User: What surface does this 63-residue minibinder cover on DNA-directed RNA polymerase subunit E from Pleistophoridae?

Target: MFFISELSHTIHLSPNYFDTNLQYAVRSHLLEEVEGACSSDHGFILAVLSIQNVGEAVLNHMGSVLFKVKYTAITLKPVRNEVIEVKVDEVNTMGLFAHIGPLSIFVSNYQIPSNLQESIKKDTLVRLKIIGTKIDKNEIYAVGTINEEFLGVIL

Starting binder: QNYSDAIKDKEKYRKVRPLLIDLFLEELKKSDDFGKKGAEISISSDPEFQEKKNAIFEKLRRQ

Structure prediction before any mutation:
Amino acid sequence: MFFISELSHTIHLSPNYFDTNLQYAVRSHLLEEVEGACSSDHGFILAVLSIQNVGEAVLNHMGSVLFKVKYTAITLKPVRNEVIEVKVDEVNTMGLFAHIGPLSIFVSNYQIPSNLQESIKKDTLVRLKIIGTKIDKNEIYAVGTINEEFLGVIL
Amino acid sequence: QNYSDAIKDKEKYRKVRPLLIDLFLEELKKSDDFGKKGAEISISSDPEFQEKKNAIFEKLRRQ
Repeated sequence: MFFISELSHTIHLSPNYFDTNLQYAVRSHLLEEVEGACSSDHGFILAVLSIQNVGEAVLNHMGSVLFKVKYTAITLKPVRNEVIEVKVDEVNTMGLFAHIGPLSIFVSNYQIPSNLQESIKKDTLVRLKIIGTKIDKNEIYAVGTINEEFLGVIL
Repeated sequence: QNYSDAIKDKEKYRKVRPLLIDLFLEELKKSDDFGKKGAEISISSDPEFQEKKNAIFEKLRRQ
């Protein structure tokens, strides 16, 4: 779910920033570009922890300067087959909804045993297994099941 | 919700960002994986961690 991830990102600086503290400009642009962004490879980037390496400056044909930056960050990534315990936010005719920070979680009624469907309501604690993930417009989603042994409602 | 937008609003995120970092690093220090690359930060049944995590994410959501 939550990880310290090692990542790489290429930043583009205009020459205007070379009259200032270059390390600060690199850091500021990195944070602006990567924090709060999603990818299928790394999930949701919550916070950059450290800059490990800044590559050599490379000029492009447009007059921008490119730096390849290696960094560590706190990431949120749902993992397939991960078992998690969550509070139900809402139940409707399609299923139940929950979240972990920026992660939205859905369990379809087809993934809920019929004997449990009437006992699940807002604020019910459930143990679910992640069976799929999706990223859309910097939002991260998971679909889960409670239709397996040792899953379902938690007291 | 718009957690991406909340984090990208750097003025508002500046107040929450150090709280989030401190919480997750403190939780990581409790694990055998402390100092490892790719270390997993547990979201286990620790009520204190869960309460603090939920409070931080709630501050982000309300922006």

Model: It covers the target's first strand, a hydrophobic patch around F2, L46 and P102, and an acidic edge at E35. All structures and binding effects here are computed, not measured. Each step mutates the running best, initially the starting binder.

User: Do D5E, K8R, A39K and F57L tend to improve or spoil binding?

Model: They are predicted to spoil it badly. The smaller binder L57 loses target L46 and P102, and the binder loop loses its backbone hydrogen bonds to target I4. Binder R8 bonds to the backbone of target E32 instead of E35, while position 5 still makes no steady contact.

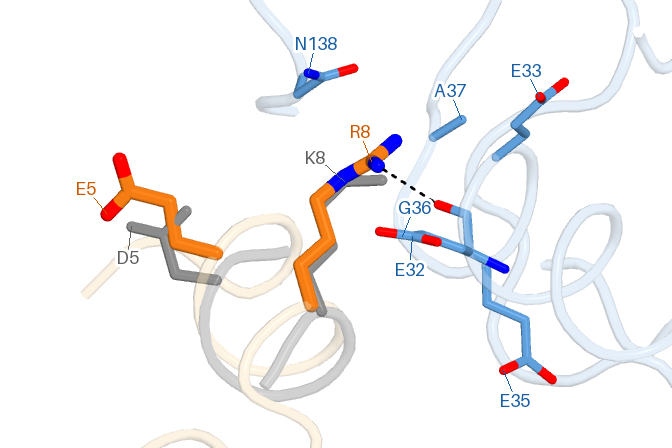
K8R and D5E near target E32 and E35, with old side chains gray, new ones orange and target residues blue. Here and below, any dashes link polar atoms that lie close in one sampled model; the discussion ignores those that don't recur across predictions.

User: What verdict would you give I7W, R17Y, I21L and A39V?

Model: Very unfavourable; predicted binding falls sharply. Binder I7 originally nestles against target E35, G36, F44 and L46, and binder R17 forms a salt bridge with E35. Tryptophan may be too bulky, and tyrosine lacks the charge, but no reliable pose emerges to check this.

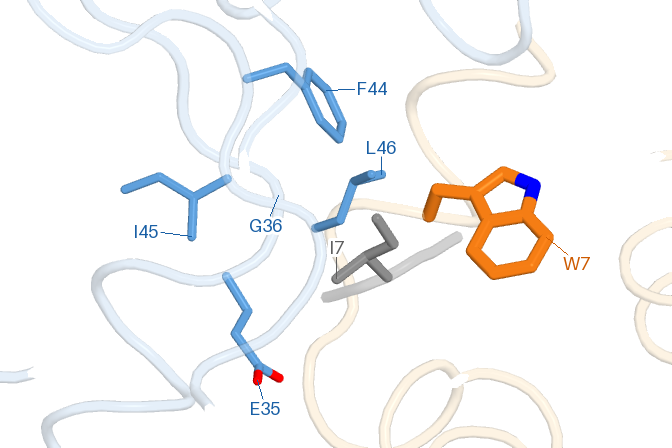
I7W overlaid on the earlier pose, near target E35, F44 and L46.

User: Predict the consequence of L20I, K37W, A39L and F57L.

Model: Probably much weaker engagement. The binder gives up the charge pairing K37 with target E6 and the ring lying against target F2, L46, G101 and P102. Where the replacements sit is uncertain.

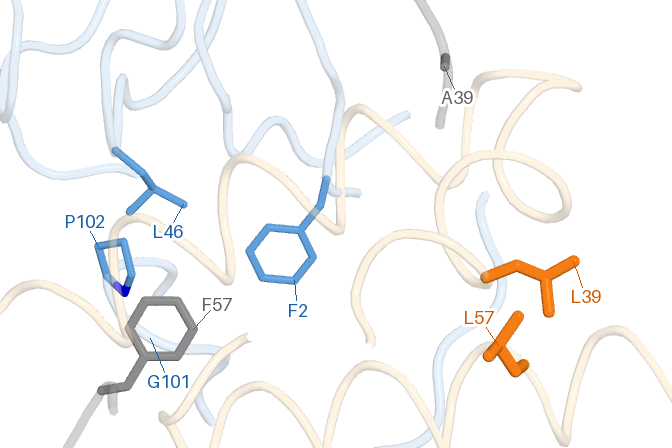
F57L and A39L overlaid on the earlier pose, with target F2, L46, G101 and P102.

User: Do R17K, L20F and E40A help or hurt?

Model: They hurt predicted binding greatly. Binder R17 reaches both target E35 and the backbone of V48, a double role lysine may fill poorly. Alanine removes a like charge near target E82, but may sacrifice packing on target F3. Without a dependable pose, these remain guesses.

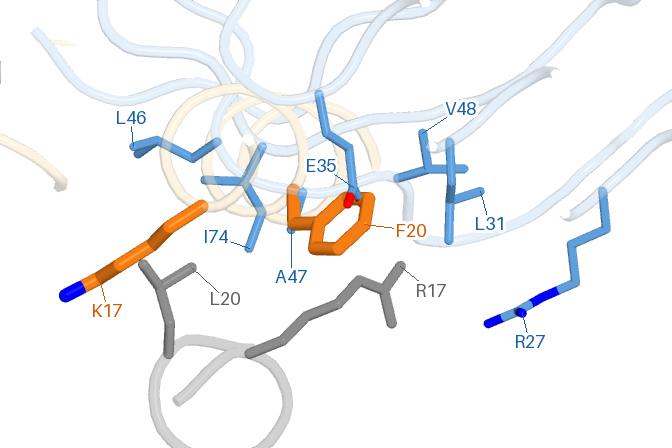
R17K and L20F overlaid on the earlier pose, near target E35, V48 and I74.

User: What is the verdict on K8D, L20V and L25N?

Model: Strongly unfavourable for predicted binding. Aspartate brings negative charge toward target E35, and polar asparagine replaces a leucine resting on target L49. Either could hurt, though the variant cannot be placed with confidence.

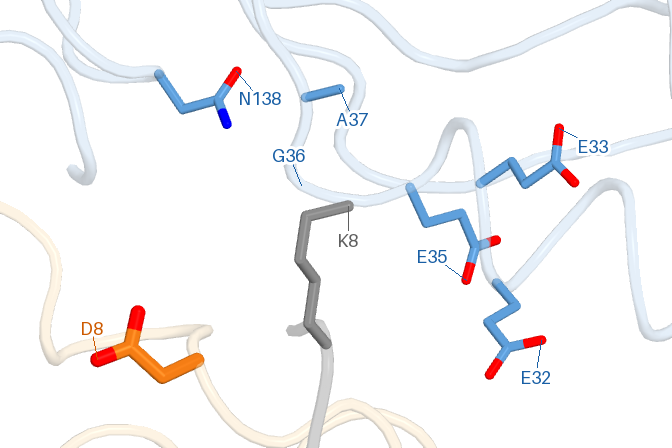
K8D overlaid on the earlier pose, near target E32, E33 and E35.

User: What follows from L20F, F24L and G38P?

Model: Engagement is expected to be far weaker. Binder G38 shares a backbone hydrogen bond with target I4, which rigid proline may disrupt, and F24L removes a ring that rests against target F2 and I74. The new pose is too uncertain to assign a cause.

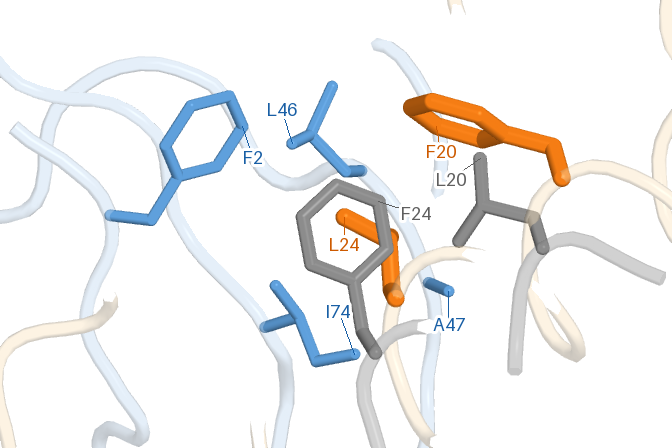
F24L and L20F with target F2, L46, A47 and I74.

User: Do I7M, K8Y and K37Q improve or spoil binding?

Model: They spoil it severely in the prediction. The pose shifts, with binder M7 and Y8 both meeting target F44 while binder Y3 leaves target G101 and P102. Neutral glutamine also forfeits the salt bridge to target E6.

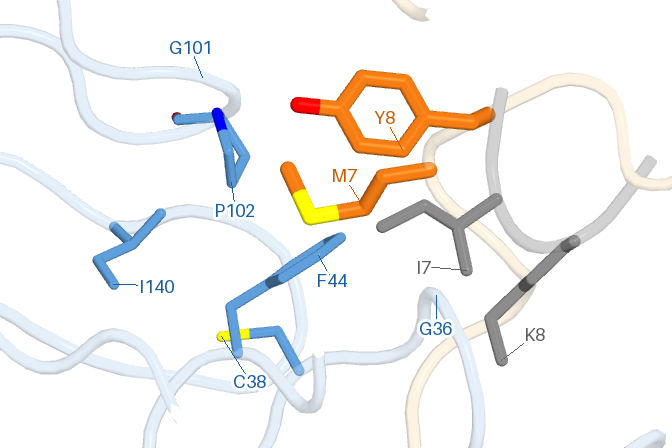
I7M and K8Y near target G36, F44 and P102, with the old binder overlaid on the new pose.

User: How would you judge Y3F, K8R and F57M?

Model: Very unfavourable; computed binding drops steeply, so the starting binder remains the running best. Two binder rings that touch target G101 and P102 change at once, but there is no trustworthy pose to explain the loss.

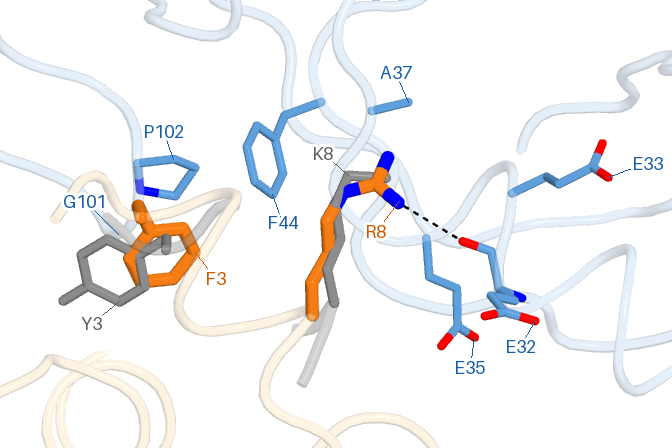
K8R and Y3F with target E35, F44, G101 and P102.

User: Predict the effect of Y3F, K10R, S42Y and K53F.

Model: Probably stronger engagement, and all four enter the running best. In the binder's third helix, K53 touches only target F2, whereas F53 also reaches L46, L76, I100, G101 and P102. An aromatic ring plausibly suits this hydrophobic patch, though its contribution is not isolated. Binder Y42 gains packing on target F3, binder R10 keeps the salt bridge to target E35, and binder F3 stays on target P102. The pose shifts too, with binder I41 now pairing with target I4 instead of F2.

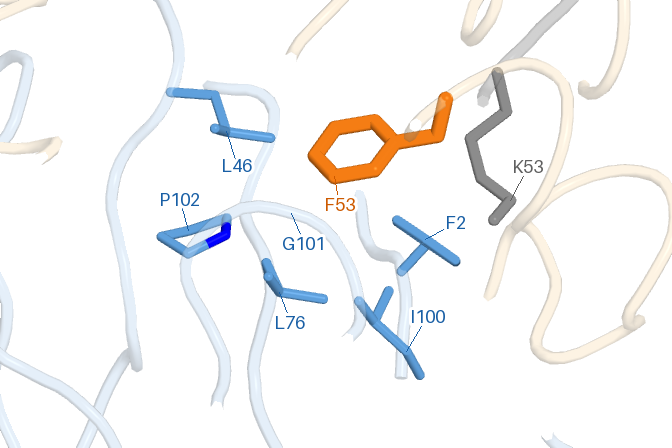
K53F among target F2, L46, L76, I100, G101 and P102.

User: Do R10K, N54F and F57E help or hurt?

Model: They hurt predicted binding. Binder K10 pairs with target E32 instead of E35, and binder F54 trades a hydrogen bond to target G101 for packing on I100. Binder E57 hydrogen-bonds to target H99 and G101 but loses the ring's packing; a charge may be costly beside this greasy surface.

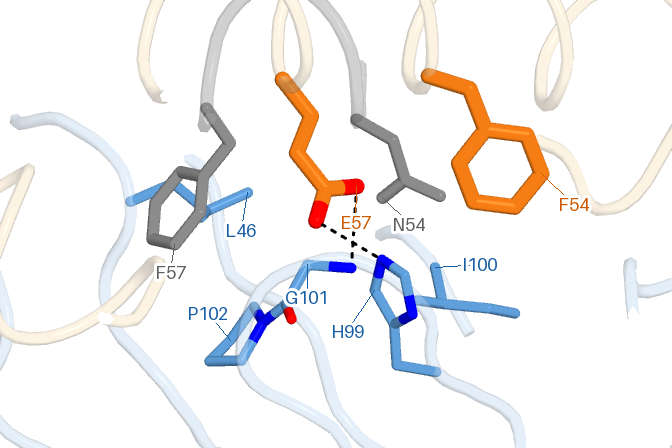
F57E and N54F near target H99, I100 and G101.

User: What verdict do R17Y, I41V, S45I and F53M get?

Model: Strongly unfavourable; modelled binding plunges. Binder M53 keeps only target F2 from the ring's broad patch. Binder Y17 retains the bond to target V48 but loses the E35 salt bridge, and binder I45 replaces hydrogen bonds to target M1 and E82 with packing. Any of these could contribute.

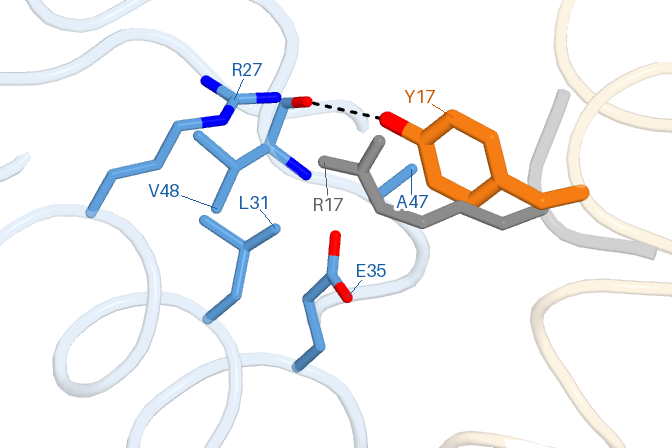
R17Y near target E35, A47 and V48.

User: What would I7S, I41V, Y42L and P47I do to engagement?

Model: It is predicted to weaken greatly. Binder I47 adds target V86 and L125, and the two strand mutations preserve their contacts. However, small, polar S7 lets go of target E35, G36 and F44, and binder S4 and K8 lose hydrogen bonds, suggesting that the first helix loosens.

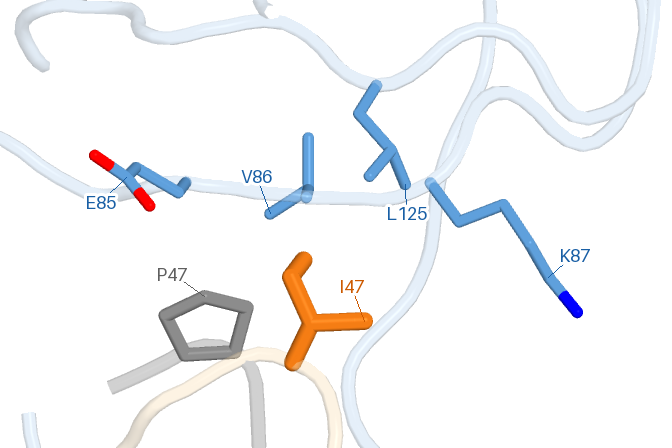
P47I near target E85, V86, K87 and L125.

User: Do F3D, I7V and L25A improve or spoil binding?

Model: They are expected to spoil it. Binder D3 loses target P102, and even the conservative V7 makes no steady contact. Binder L25 only grazes the target beforehand, so lost packing and hydrogen bonds along the first helix seem the likelier cause.

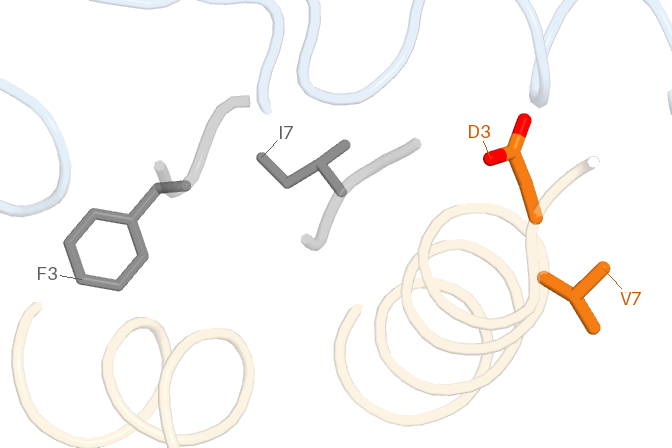
I7V and F3D, with the old binder overlaid on the new pose.

User: What is your verdict on Y13F, A39K and F57M?

Model: Favourable; predicted binding goes up, and all three join the running best. Binder K39 keeps the backbone bond to target E6 and now lies against that acidic residue, which may suit its positive charge. Yet binder F13 loses a hydrogen bond to target L46, and binder M57 retains only target G101, so the contacts do not fully explain the gain. A39K and F57M each appear in earlier losing steps, suggesting that context matters.

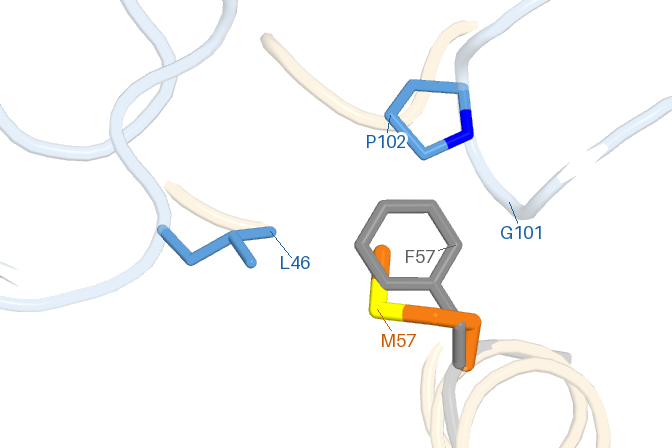
F57M near target L46, G101 and P102.

User: Do I7H, K8D and Q50S help or hurt?

Model: They hurt predicted binding greatly. Binder H7 and D8 make no steady contact, whereas K8 bonds to the backbone of target E32, E33 and E35, an acidic stretch that probably repels aspartate. Binder R10 loses its salt bridge, and the shorter S50 no longer reaches target E85.

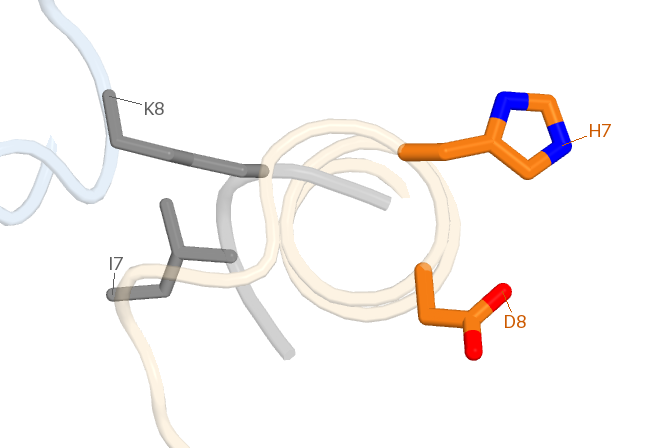
I7H and K8D, with the old binder overlaid on the new pose.

User: Predict the consequence of K39Q, S44V, Q50L and M57L.

Model: Probably weaker engagement. Binder L50 gains packing on target F2 but cannot keep glutamine's hydrogen bond to the backbone of target E85. Binder V44 loses its backbone pairing with target F2, and binder Q39 stops packing on target E6. The added hydrophobic contact apparently fails to compensate.

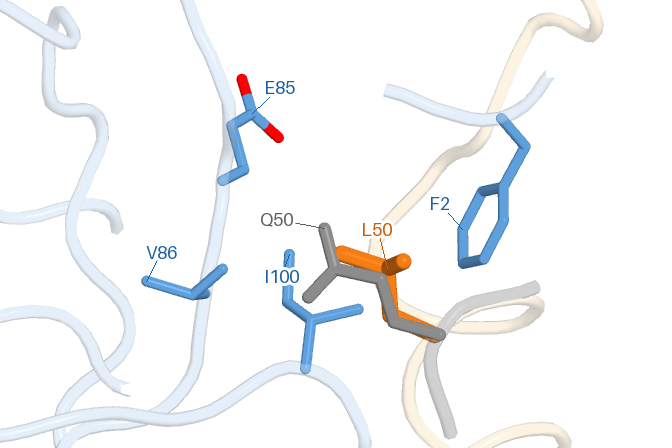
Q50L near target F2, E85, V86 and I100.

User: How would you judge S4G, L28F, I43L and N54A?

Model: Unfavourable; computed binding goes down. Binder F28 and L43 keep their predecessors' partners on the target's first strand. Binder G4 and A54 lose hydrogen bonds to the backbone of target G36 and G101, respectively, which may explain the decline.

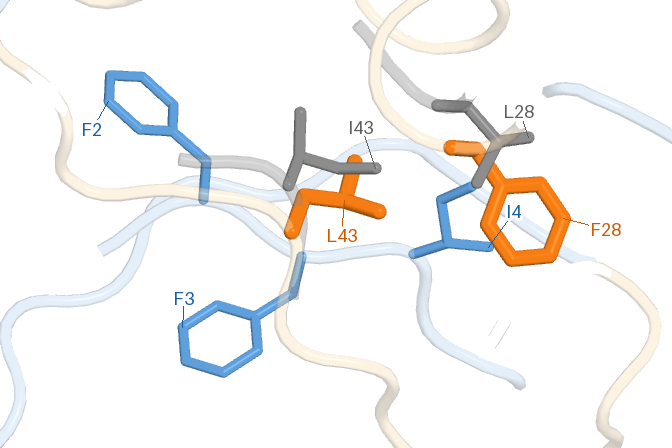
I43L and L28F near target F2, F3 and I4.

User: Which design is best overall?

Model: The best carries Y3F, K10R, Y13F, A39K, S42Y, K53F and F57M, and is predicted to bind far better than the start.

Final binder: QNFSDAIKDREKFRKVRPLLIDLFLEELKKSDDFGKKGKEIYISSDPEFQEKFNAIMEKLRRQ

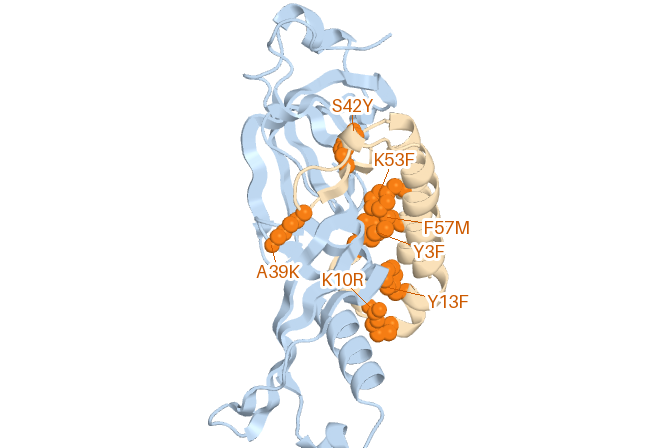
The final complex, with the target pale blue, the binder pale orange and mutated side chains as orange spheres.

User: What does this target want from a binder?

Model: The predictions favor phenylalanine at binder position 53, against the target's hydrophobic patch around F2 and L46, with binder F3, I7, I21 and F24 extending the nonpolar contact. They favor positive side chains at binder 8, 10 and 17 facing target E32 to E35, and backbone pairing from binder 39 to 44 along the target's first strand. Polar binder S4, S45, Q50 and N54 supply hydrogen bonds to the target's backbone.

They disfavor combinations that replace binder I7 or R17, put acid at 3, 8 or 57, put proline at 38, or strip those polar anchors. Because every step changes several residues, each single-position preference is an inference.